Engineer: The target is a DsrE family protein from Salinimonas: MARILVRFTQSPYQGSKAIDGVDFAMAATNYGHQVSALFEGNAVWMWQDDQHPPEGVKNLRKKLNALALFEVEPCYISRSAMSRLQVDIQSDQCVVIDSPGIVALLKQADHVVTF

The starting binder is a 94-residue minibinder: SLAEKIVRLFEKAAAEGNPKKVMPYGRYLLKLADEDDDDISSLLDRFLKLLSRFEDKKSVSSSDRSALSSLLTKLIIILISKNGGKITIDLSSD

Predicted structure:
Amino acid sequence: MARILVRFTQSPYQGSKAIDGVDFAMAATNYGHQVSALFEGNAVWMWQDDQHPPEGVKNLRKKLNALALFEVEPCYISRSAMSRLQVDIQSDQCVVIDSPGIVALLKQADHVVTF
Amino acid sequence: SLAEKIVRLFEKAAAEGNPKKVMPYGRYLLKLADEDDDDISSLLDRFLKLLSRFEDKKSVSSSDRSALSSLLTKLIIILISKNGGKITIDLSSD
Repeated sequence: MARILVRFTQSPYQGSKAIDGVDFAMAATNYGHQVSALFEGNAVWMWQDDQHPPEGVKNLRKKLNALALFEVEPCYISRSAMSRLQVDIQSDQCVVIDSPGIVALLKQADHVVTF
Repeated sequence: SLAEKIVRLFEKAAAEGNPKKVMPYGRYLLKLADEDDDDISSLLDRFLKLLSRFEDKKSVSSSDRSALSSLLTKLIIILISKNGGKITIDLSSD
């Protein structure tokens, strides 16, 4: 059993990295790992409501709801990223975190996987 | 080593842009990763980055992308499970 921090950095629907990260996080809990998530940079857009996924692509915002079901928690969202991108995410699933908190998360994790 | 040969074959097949040609090499590397071979850990980091870049290619279908994503996940889990220290994997740079 390990503490894994999954960092998301990419805009939703720009390639597969955001989708891969969500799939990895859920799979990792099934292997008995303790998984938390961190959304920074353009990945804060993943939490925006009313997304319009490309043709044939699953709604990523809906997949994020599943993270709690798979015990991927907490889901941290970067305050500085939201401020810079002028995004105000209002989800009970998210914990807003500042830069010192992010540094602490990175130090506390047994493993870090960035998408 | 055999793992190095497989990664080189993957690179050649990936340059051709055909997911069906690259998948057998990825699956074989997965089998080798399950074996206790310390030499493969550093090679796995390189392979994960190659696989992630290939998955983003326009020629890769939705169903092929799903298979590549599953392979990526399994390889990361194996790398984490076999390593005694902190693993840091960065797939965001490409």

Where do they meet?

Analyst: Binder helix 4 lies across target Asp20, Phe24, Ala28 and Tyr31, while helix 3 reaches target Ser16 and Lys17. The binder's strand and the following loop pair with the target strand running from His111 to Phe115. All structures and outcomes here are predictions from computer models, not measurements.

Engineer: Taking that binder as the baseline, what does G26A/L44I do?

Analyst: Binder Gly26 and Leu44, in helices 2 and 3, make no lasting contact with the target. Computed binding stays about level. The new side chains make none either, and the baseline stands.

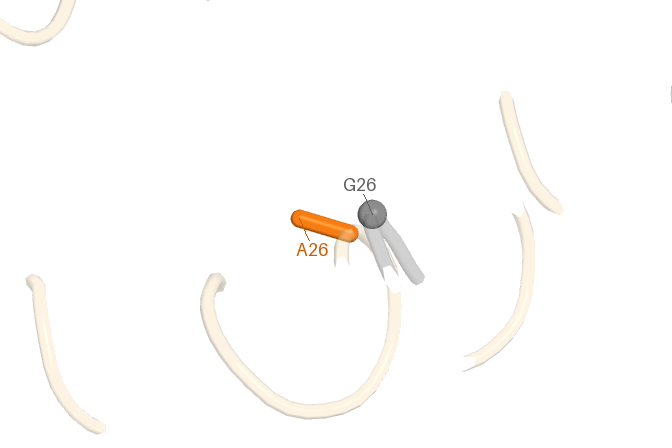
G26A, with no target residue near enough to draw; close-ups show old side chains gray, new ones orange and target residues blue. Here and below, any dashes link polar atoms that lie close in one sampled model; the text follows the consensus of the predictions, so the two can differ.

Engineer: And I80V/T88I?

Analyst: Binder Ile80, in helix 4, rests against target Ile4 and His111, and Thr88, in the strand, grazes Val112. The modelled interaction gets stronger, making this the baseline. Val80 keeps both contacts and adds a backbone hydrogen bond to His111, binder Ser81 gains a bond to target His33, and Ile88 still only grazes Val112. The smaller valine may let the helix settle closer, though neither replacement is isolated.

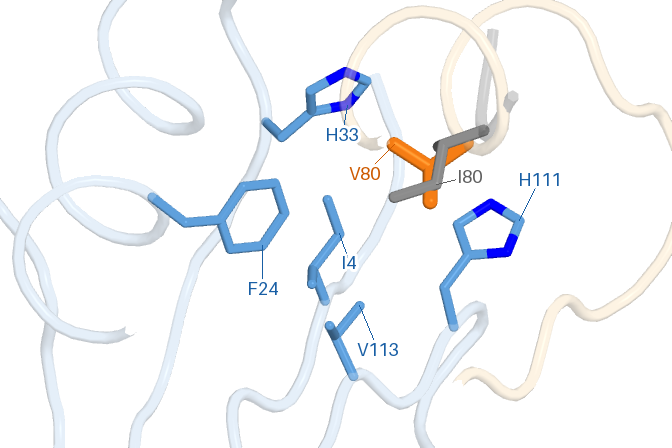
I80V with target Ile4, Phe24, His33, His111 and Val113.

Engineer: What about L72W/I89Q?

Analyst: Binder Leu72, in helix 4, leans on target Asp20. Ile89 pairs its backbone with target Val112 and Thr114 and touches Val113. Computed binding goes down sharply, and the model cannot place the binder reliably. Tryptophan may be too bulky, or glutamine too polar beside Val113.

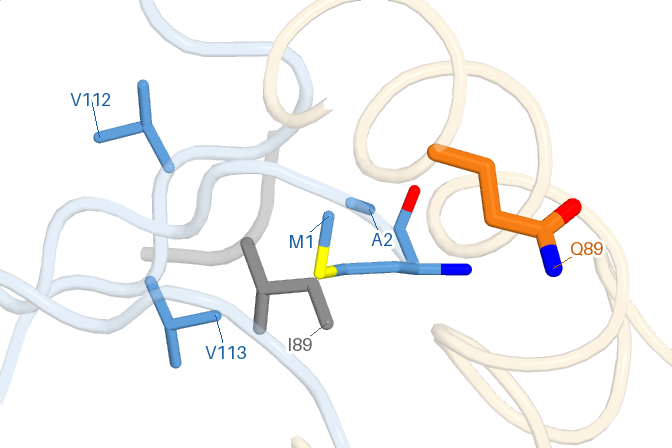
I89Q laid onto the earlier design's pose, with target Met1, Ala2, Val112 and Val113.

Engineer: How does L91I/S93A fare?

Analyst: In the binder's last loop, Leu91 pairs with the backbone of target Thr114 and sits against Phe115, while Ser93 has no regular partner. The modelled interaction gets weaker. Ile91 keeps those contacts and binder Asp56 picks up target Gly15, but binder Ser92 loses its backbone bond to target Gln10. The loop may have shifted.

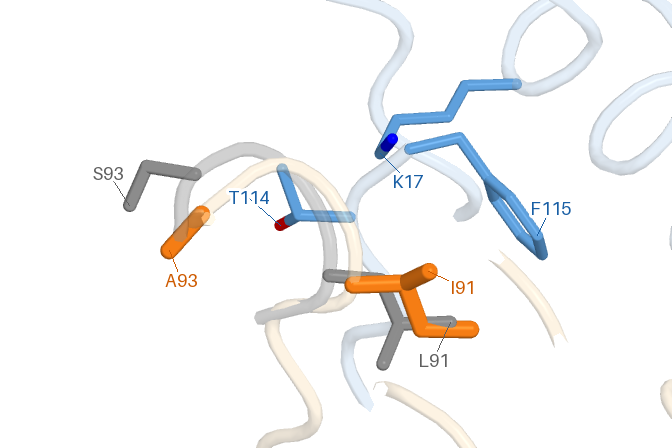
L91I/S93A with target Lys17, Thr114 and Phe115.

Engineer: What happens with L72Y/S81N?

Analyst: Binder Leu72 contacts target Asp20, and Ser81 hydrogen-bonds to target His33. Computed binding goes down a long way. Asn81 keeps its bond, but Tyr72 only skims target Lys17 and Asp20. Binder Asp56 loses its bonds to target Ser16, and Val80 its bond to His111. A ring that fits poorly could unseat the helices, though Asn81 may contribute.

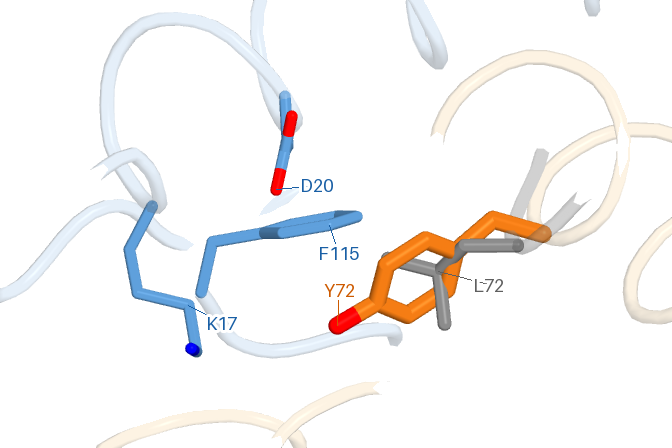
L72Y with target Lys17, Asp20 and Phe115.

Engineer: And S81T?

Analyst: Binder Ser81 offers its hydroxyl to target His33. The modelled interaction is essentially unchanged, so the baseline stays. Threonine makes the same bond, apparently with room for its extra methyl.

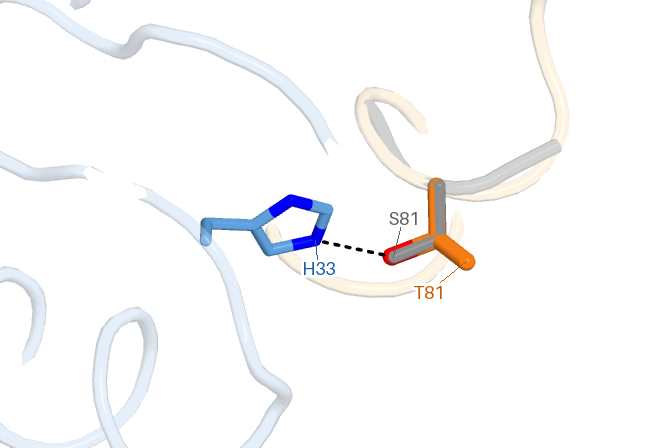
S81T with target His33.

Engineer: What does I77V do?

Analyst: Binder Ile77, in helix 4, nestles among target Phe24, Ala28 and Tyr31. Computed binding holds roughly steady, and isoleucine stays. Valine loses Ala28 but keeps both aromatic rings, which probably supply most of the useful contact.

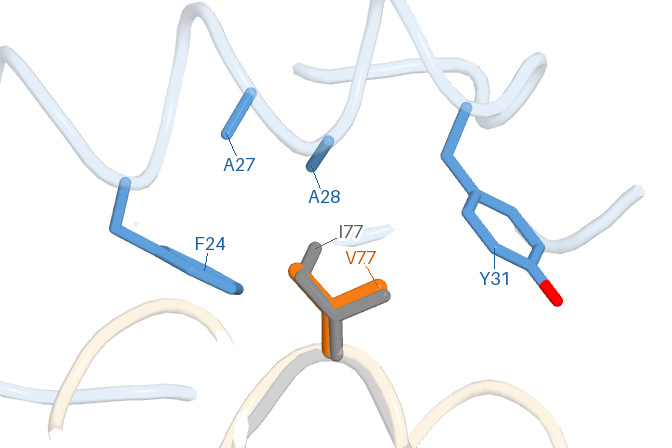
I77V with target Phe24, Ala27, Ala28 and Tyr31.

Engineer: What about L91I alone?

Analyst: Binder Leu91 meets target Thr114 and Phe115. The modelled interaction gets weaker. Ile91 retains both, but binder Ser92 again loses its bond to target Gln10, now touching Phe115. So this replacement is costly without S93A, perhaps because branching next to the backbone redirects the loop.

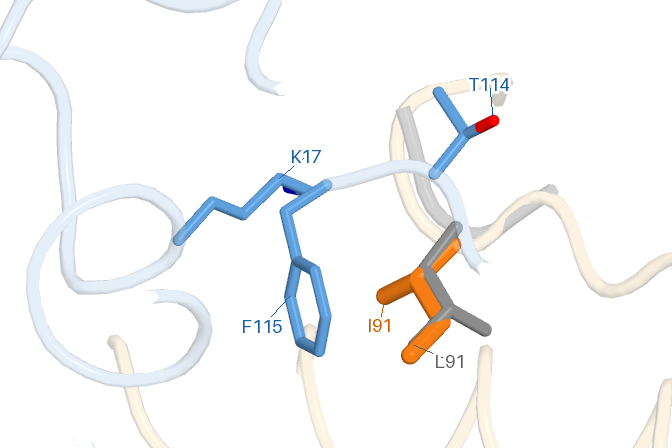
L91I with target Lys17, Thr114 and Phe115.

Engineer: How does D56Y/K86R turn out?

Analyst: Binder Asp56, in helix 3, hydrogen-bonds to target Ser16 and forms a salt bridge with Lys17. Lys86, just before the binder's strand, bonds to the backbone of target Leu106 and Ala109. Computed binding goes down. Arg86 preserves those bonds, but Tyr56 merely brushes Ser16. Binder Leu91 and Ser92 gain backbone bonds to Lys17, while Val80 loses its bond to His111. Losing aspartate's polar contacts seems the likelier cause.

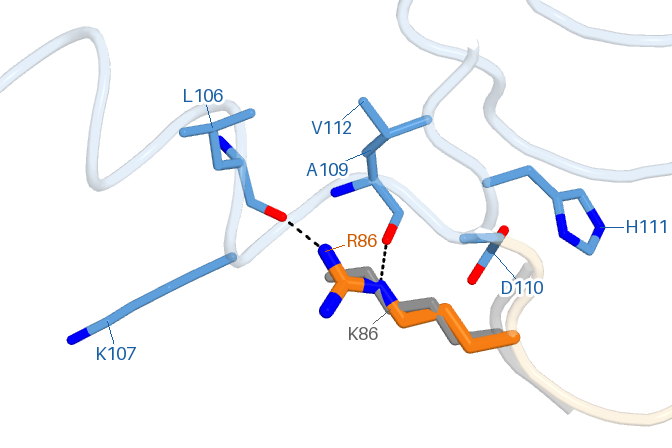
K86R with target Leu106, Lys107, Ala109, Asp110, His111 and Val112.

Engineer: And K86S/S92G?

Analyst: Binder Lys86 reaches the backbone of target Leu106 and Ala109, and Ser92 bonds through its own backbone to target Gln10. This design's modelled interaction is weaker. Gly92 keeps its bond, whereas Ser86 switches to the backbone of target Asp110, with which binder Ile87 also pairs. Serine probably lacks lysine's reach, and glycine may loosen the loop.

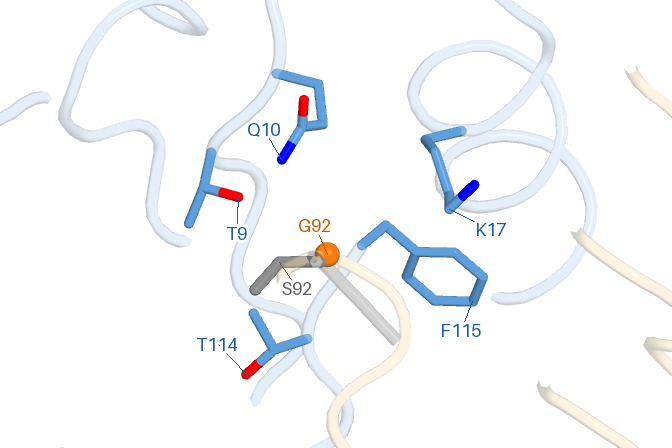
S92G with target Thr9, Gln10, Lys17, Thr114 and Phe115.

Engineer: What comes of L91Q?

Analyst: Binder Leu91 lies against target Phe115 and pairs with Thr114. Computed binding goes down steeply, and no dependable arrangement emerges. Glutamine is similar in size but polar, suggesting that this spot needs a nonpolar partner for the ring.

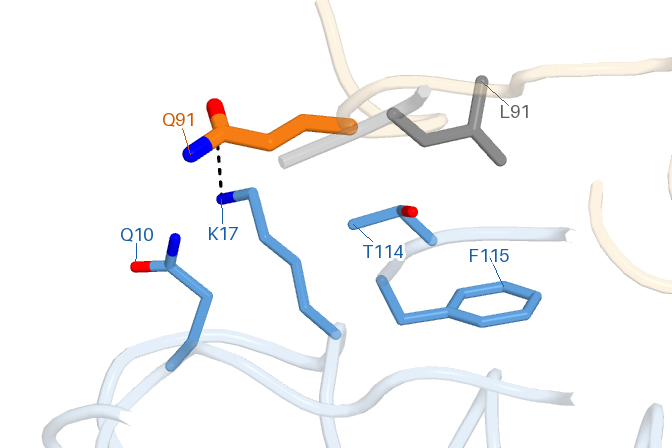
L91Q with target Gln10, Lys17, Thr114 and Phe115.

Engineer: What about L72N/I77V?

Analyst: Binder Leu72 touches target Asp20, and Ile77 touches Phe24, Ala28 and Tyr31. The modelled interaction gets much weaker. Asn72 hardly reaches Asp20, while Val77 keeps the two rings. Since I77V alone changes little, the short, polar asparagine is the likely cause, even beside a charged target residue.

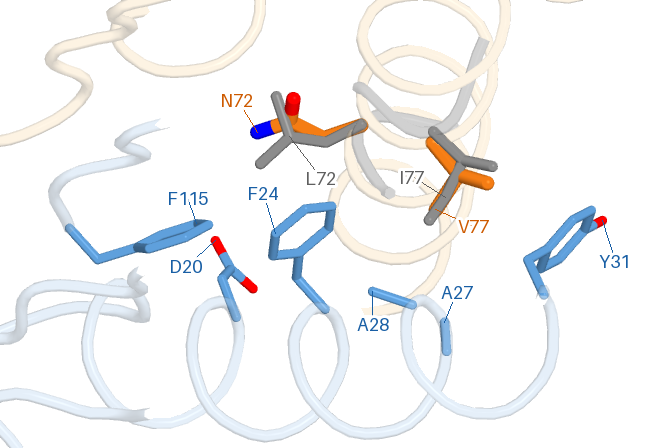
L72N/I77V with target Asp20, Phe24, Ala27, Ala28, Tyr31 and Phe115.

Engineer: And S52H/L91Y?

Analyst: Binder Ser52, in helix 3, hydrogen-bonds to target Lys17, and Leu91 meets Thr114 and Phe115. Down goes computed binding, by a wide margin. His52 touches Lys17 without the bond. Tyr91 keeps leucine's contacts and adds a backbone bond to Lys17, whose salt bridge moves from binder Asp56 to Asp94. Either larger side chain could be crowding this corner.

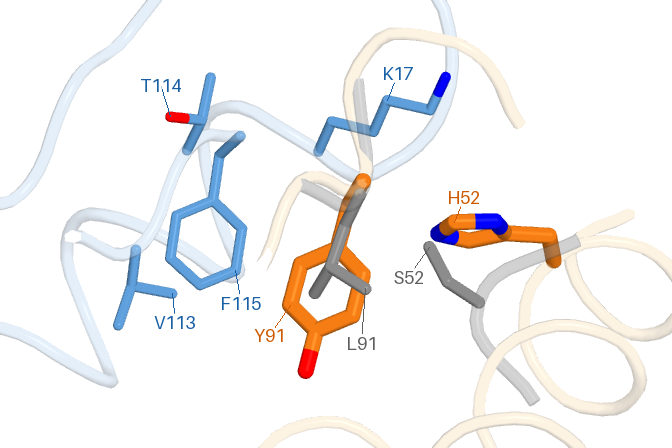
S52H/L91Y with target Lys17, Val113, Thr114 and Phe115.

Engineer: What does D56T/I76Y do?

Analyst: Binder Asp56 holds target Ser16 and Lys17, and Ile76, in helix 4, sits among target Phe24, Val113 and Phe115. The modelled interaction becomes far weaker, leaving the binder's position uncertain. Threonine removes a charge and tyrosine may overfill a nonpolar hollow, but their effects cannot be separated.

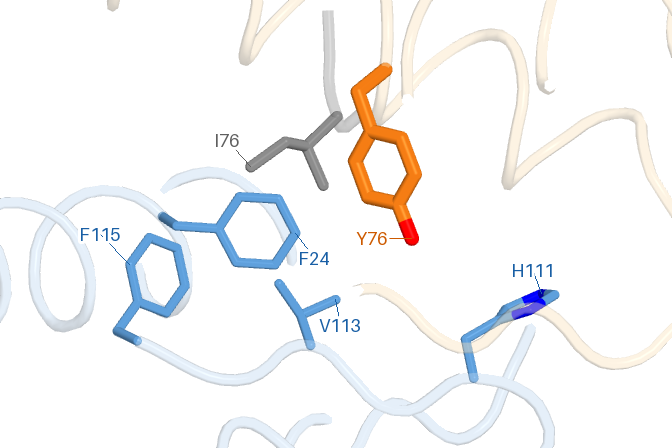
I76Y with target Phe24, His111, Val113 and Phe115.

Engineer: How about E55Y?

Analyst: Binder Glu55, in helix 3, touches and hydrogen-bonds to target Ser16, close to the like charge of Asp20. Computed binding goes down. Tyr55 touches both and bonds to Asp20, and binder Leu91 gains a backbone bond to target Lys17. However, binder Asp56 loses its bonds to Ser16, which may outweigh the relief from charge repulsion.

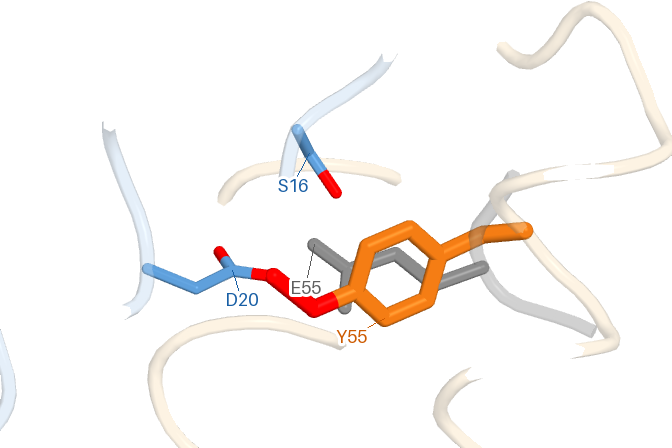
E55Y with target Ser16 and Asp20.

Engineer: And L72V?

Analyst: Binder Leu72 rests against target Asp20. With this design the modelled interaction gets weaker. Valine makes no sustained contact with the target, so being nonpolar seems insufficient without leucine's length.

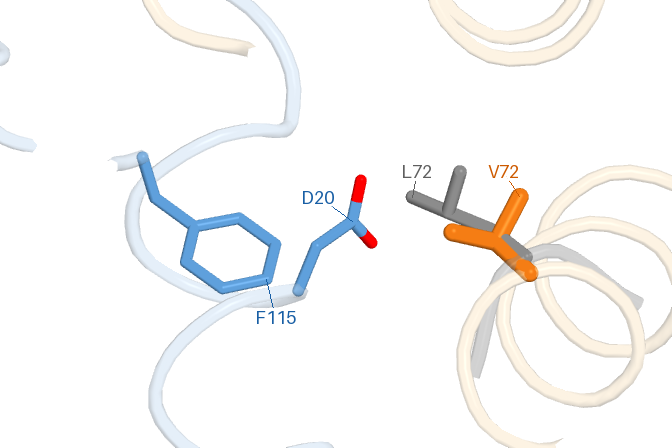
L72V with target Asp20 and Phe115.

Engineer: What happens with I87E?

Analyst: Binder Ile87, in the strand, lies against target His111 and makes backbone bonds with it and Val112. Computed binding goes down heavily. Glu87 keeps all of that, and the loss of binder Ser92's bond to target Gln10 hardly explains so large a drop. Partly burying a charge may be the cost.

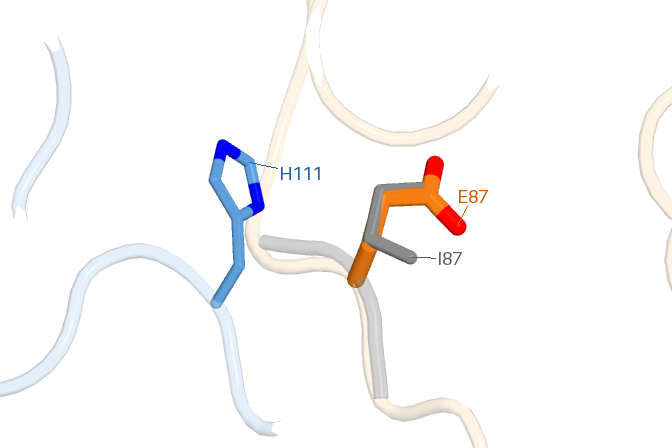
I87E with target His111.

Engineer: What about I76L/S93A?

Analyst: Binder Ile76 touches target Phe24, Val113 and Phe115, while Ser93 makes no regular contact. The modelled interaction gets stronger, and this becomes the baseline. Leu76 keeps both phenylalanines but leaves Val113. Target Phe24 trades binder Thr73 for Val80, and binder Ser81 now touches target Tyr31. Leucine's shape may seat the helix better, though Ala93, still clear of the target, could contribute.

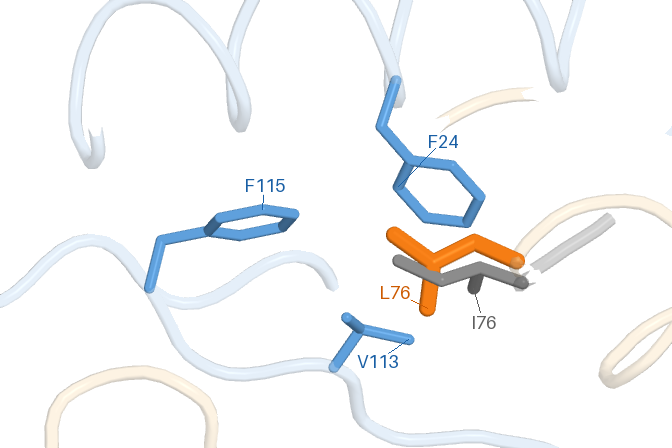
I76L with target Phe24, Val113 and Phe115.

Engineer: And F10A?

Analyst: Binder Phe10, in helix 1, has no persistent contact with the target. Computed binding goes up, so the baseline takes this replacement. Ala10 has no such contact either. Binder Asp56 now nestles against target Ser16 but loses its salt bridge to Lys17, and Ile89 loses its contact with target Val113. These changes don't explain the gain, which may come indirectly from the binder's own packing.

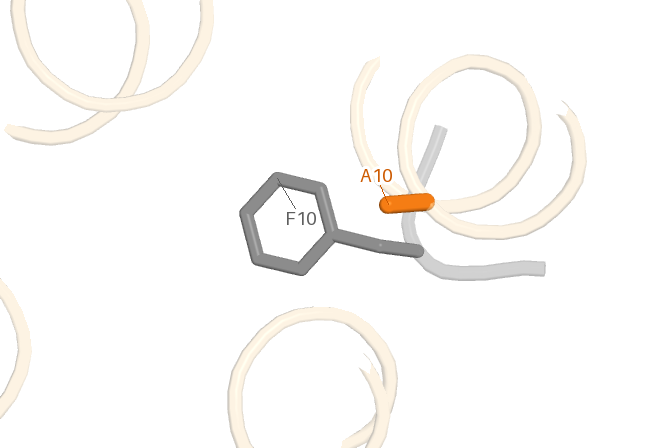
F10A, with no target residue near enough to draw.

Engineer: Which design is best overall?

Analyst: That last one, carrying F10A/I76L/I80V/T88I/S93A. Its modelled interaction is much stronger than the starting binder's, and its interface is predicted with confidence. Its sequence is: SLAEKIVRLAEKAAAEGNPKKVMPYGRYLLKLADEDDDDISSLLDRFLKLLSRFEDKKSVSSSDRSALSSLLTKLLIILVSKNGGKIIIDLSAD

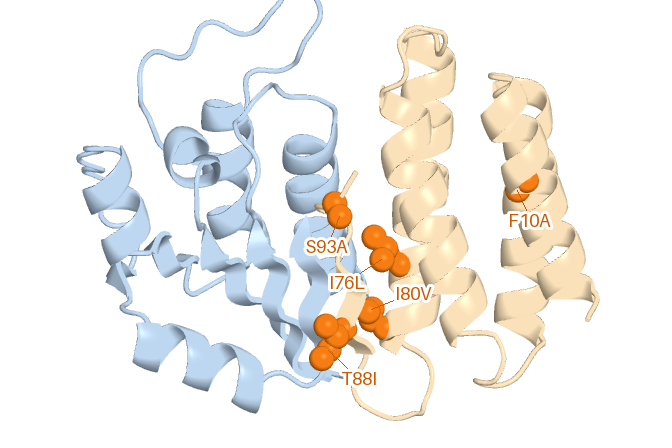
The final complex, with the target pale blue, the binder pale orange and side chains that differ from the start as orange spheres.

Engineer: So what does this target want from a binder?

Analyst: The predictions favor moderately sized aliphatic side chains along helix 4. That means binder Leu76 against target Phe24 and Phe115, isoleucine or valine at 77 against Phe24 and Tyr31, and Val80 against Ile4, Phe24 and His111. Binder position 72, beside target Asp20, does best with leucine.

They also favor backbone pairing with target His111 through Thr114, carried by nonpolar binder Ile87, Ile89 and Leu91, with that leucine against Phe115. Around the edges, the favored polar contacts are binder Asp56 to target Ser16, serine or threonine at 81 to His33, and Lys86 to the backbone of Leu106 and Ala109.

They disfavor shorter side chains at binder position 72, glutamate at 87, and glutamine or isoleucine at 91. Designs that bring aromatic rings to 55, 56, 72, 76 or 91 all have lower computed binding, though only Tyr55 appears alone.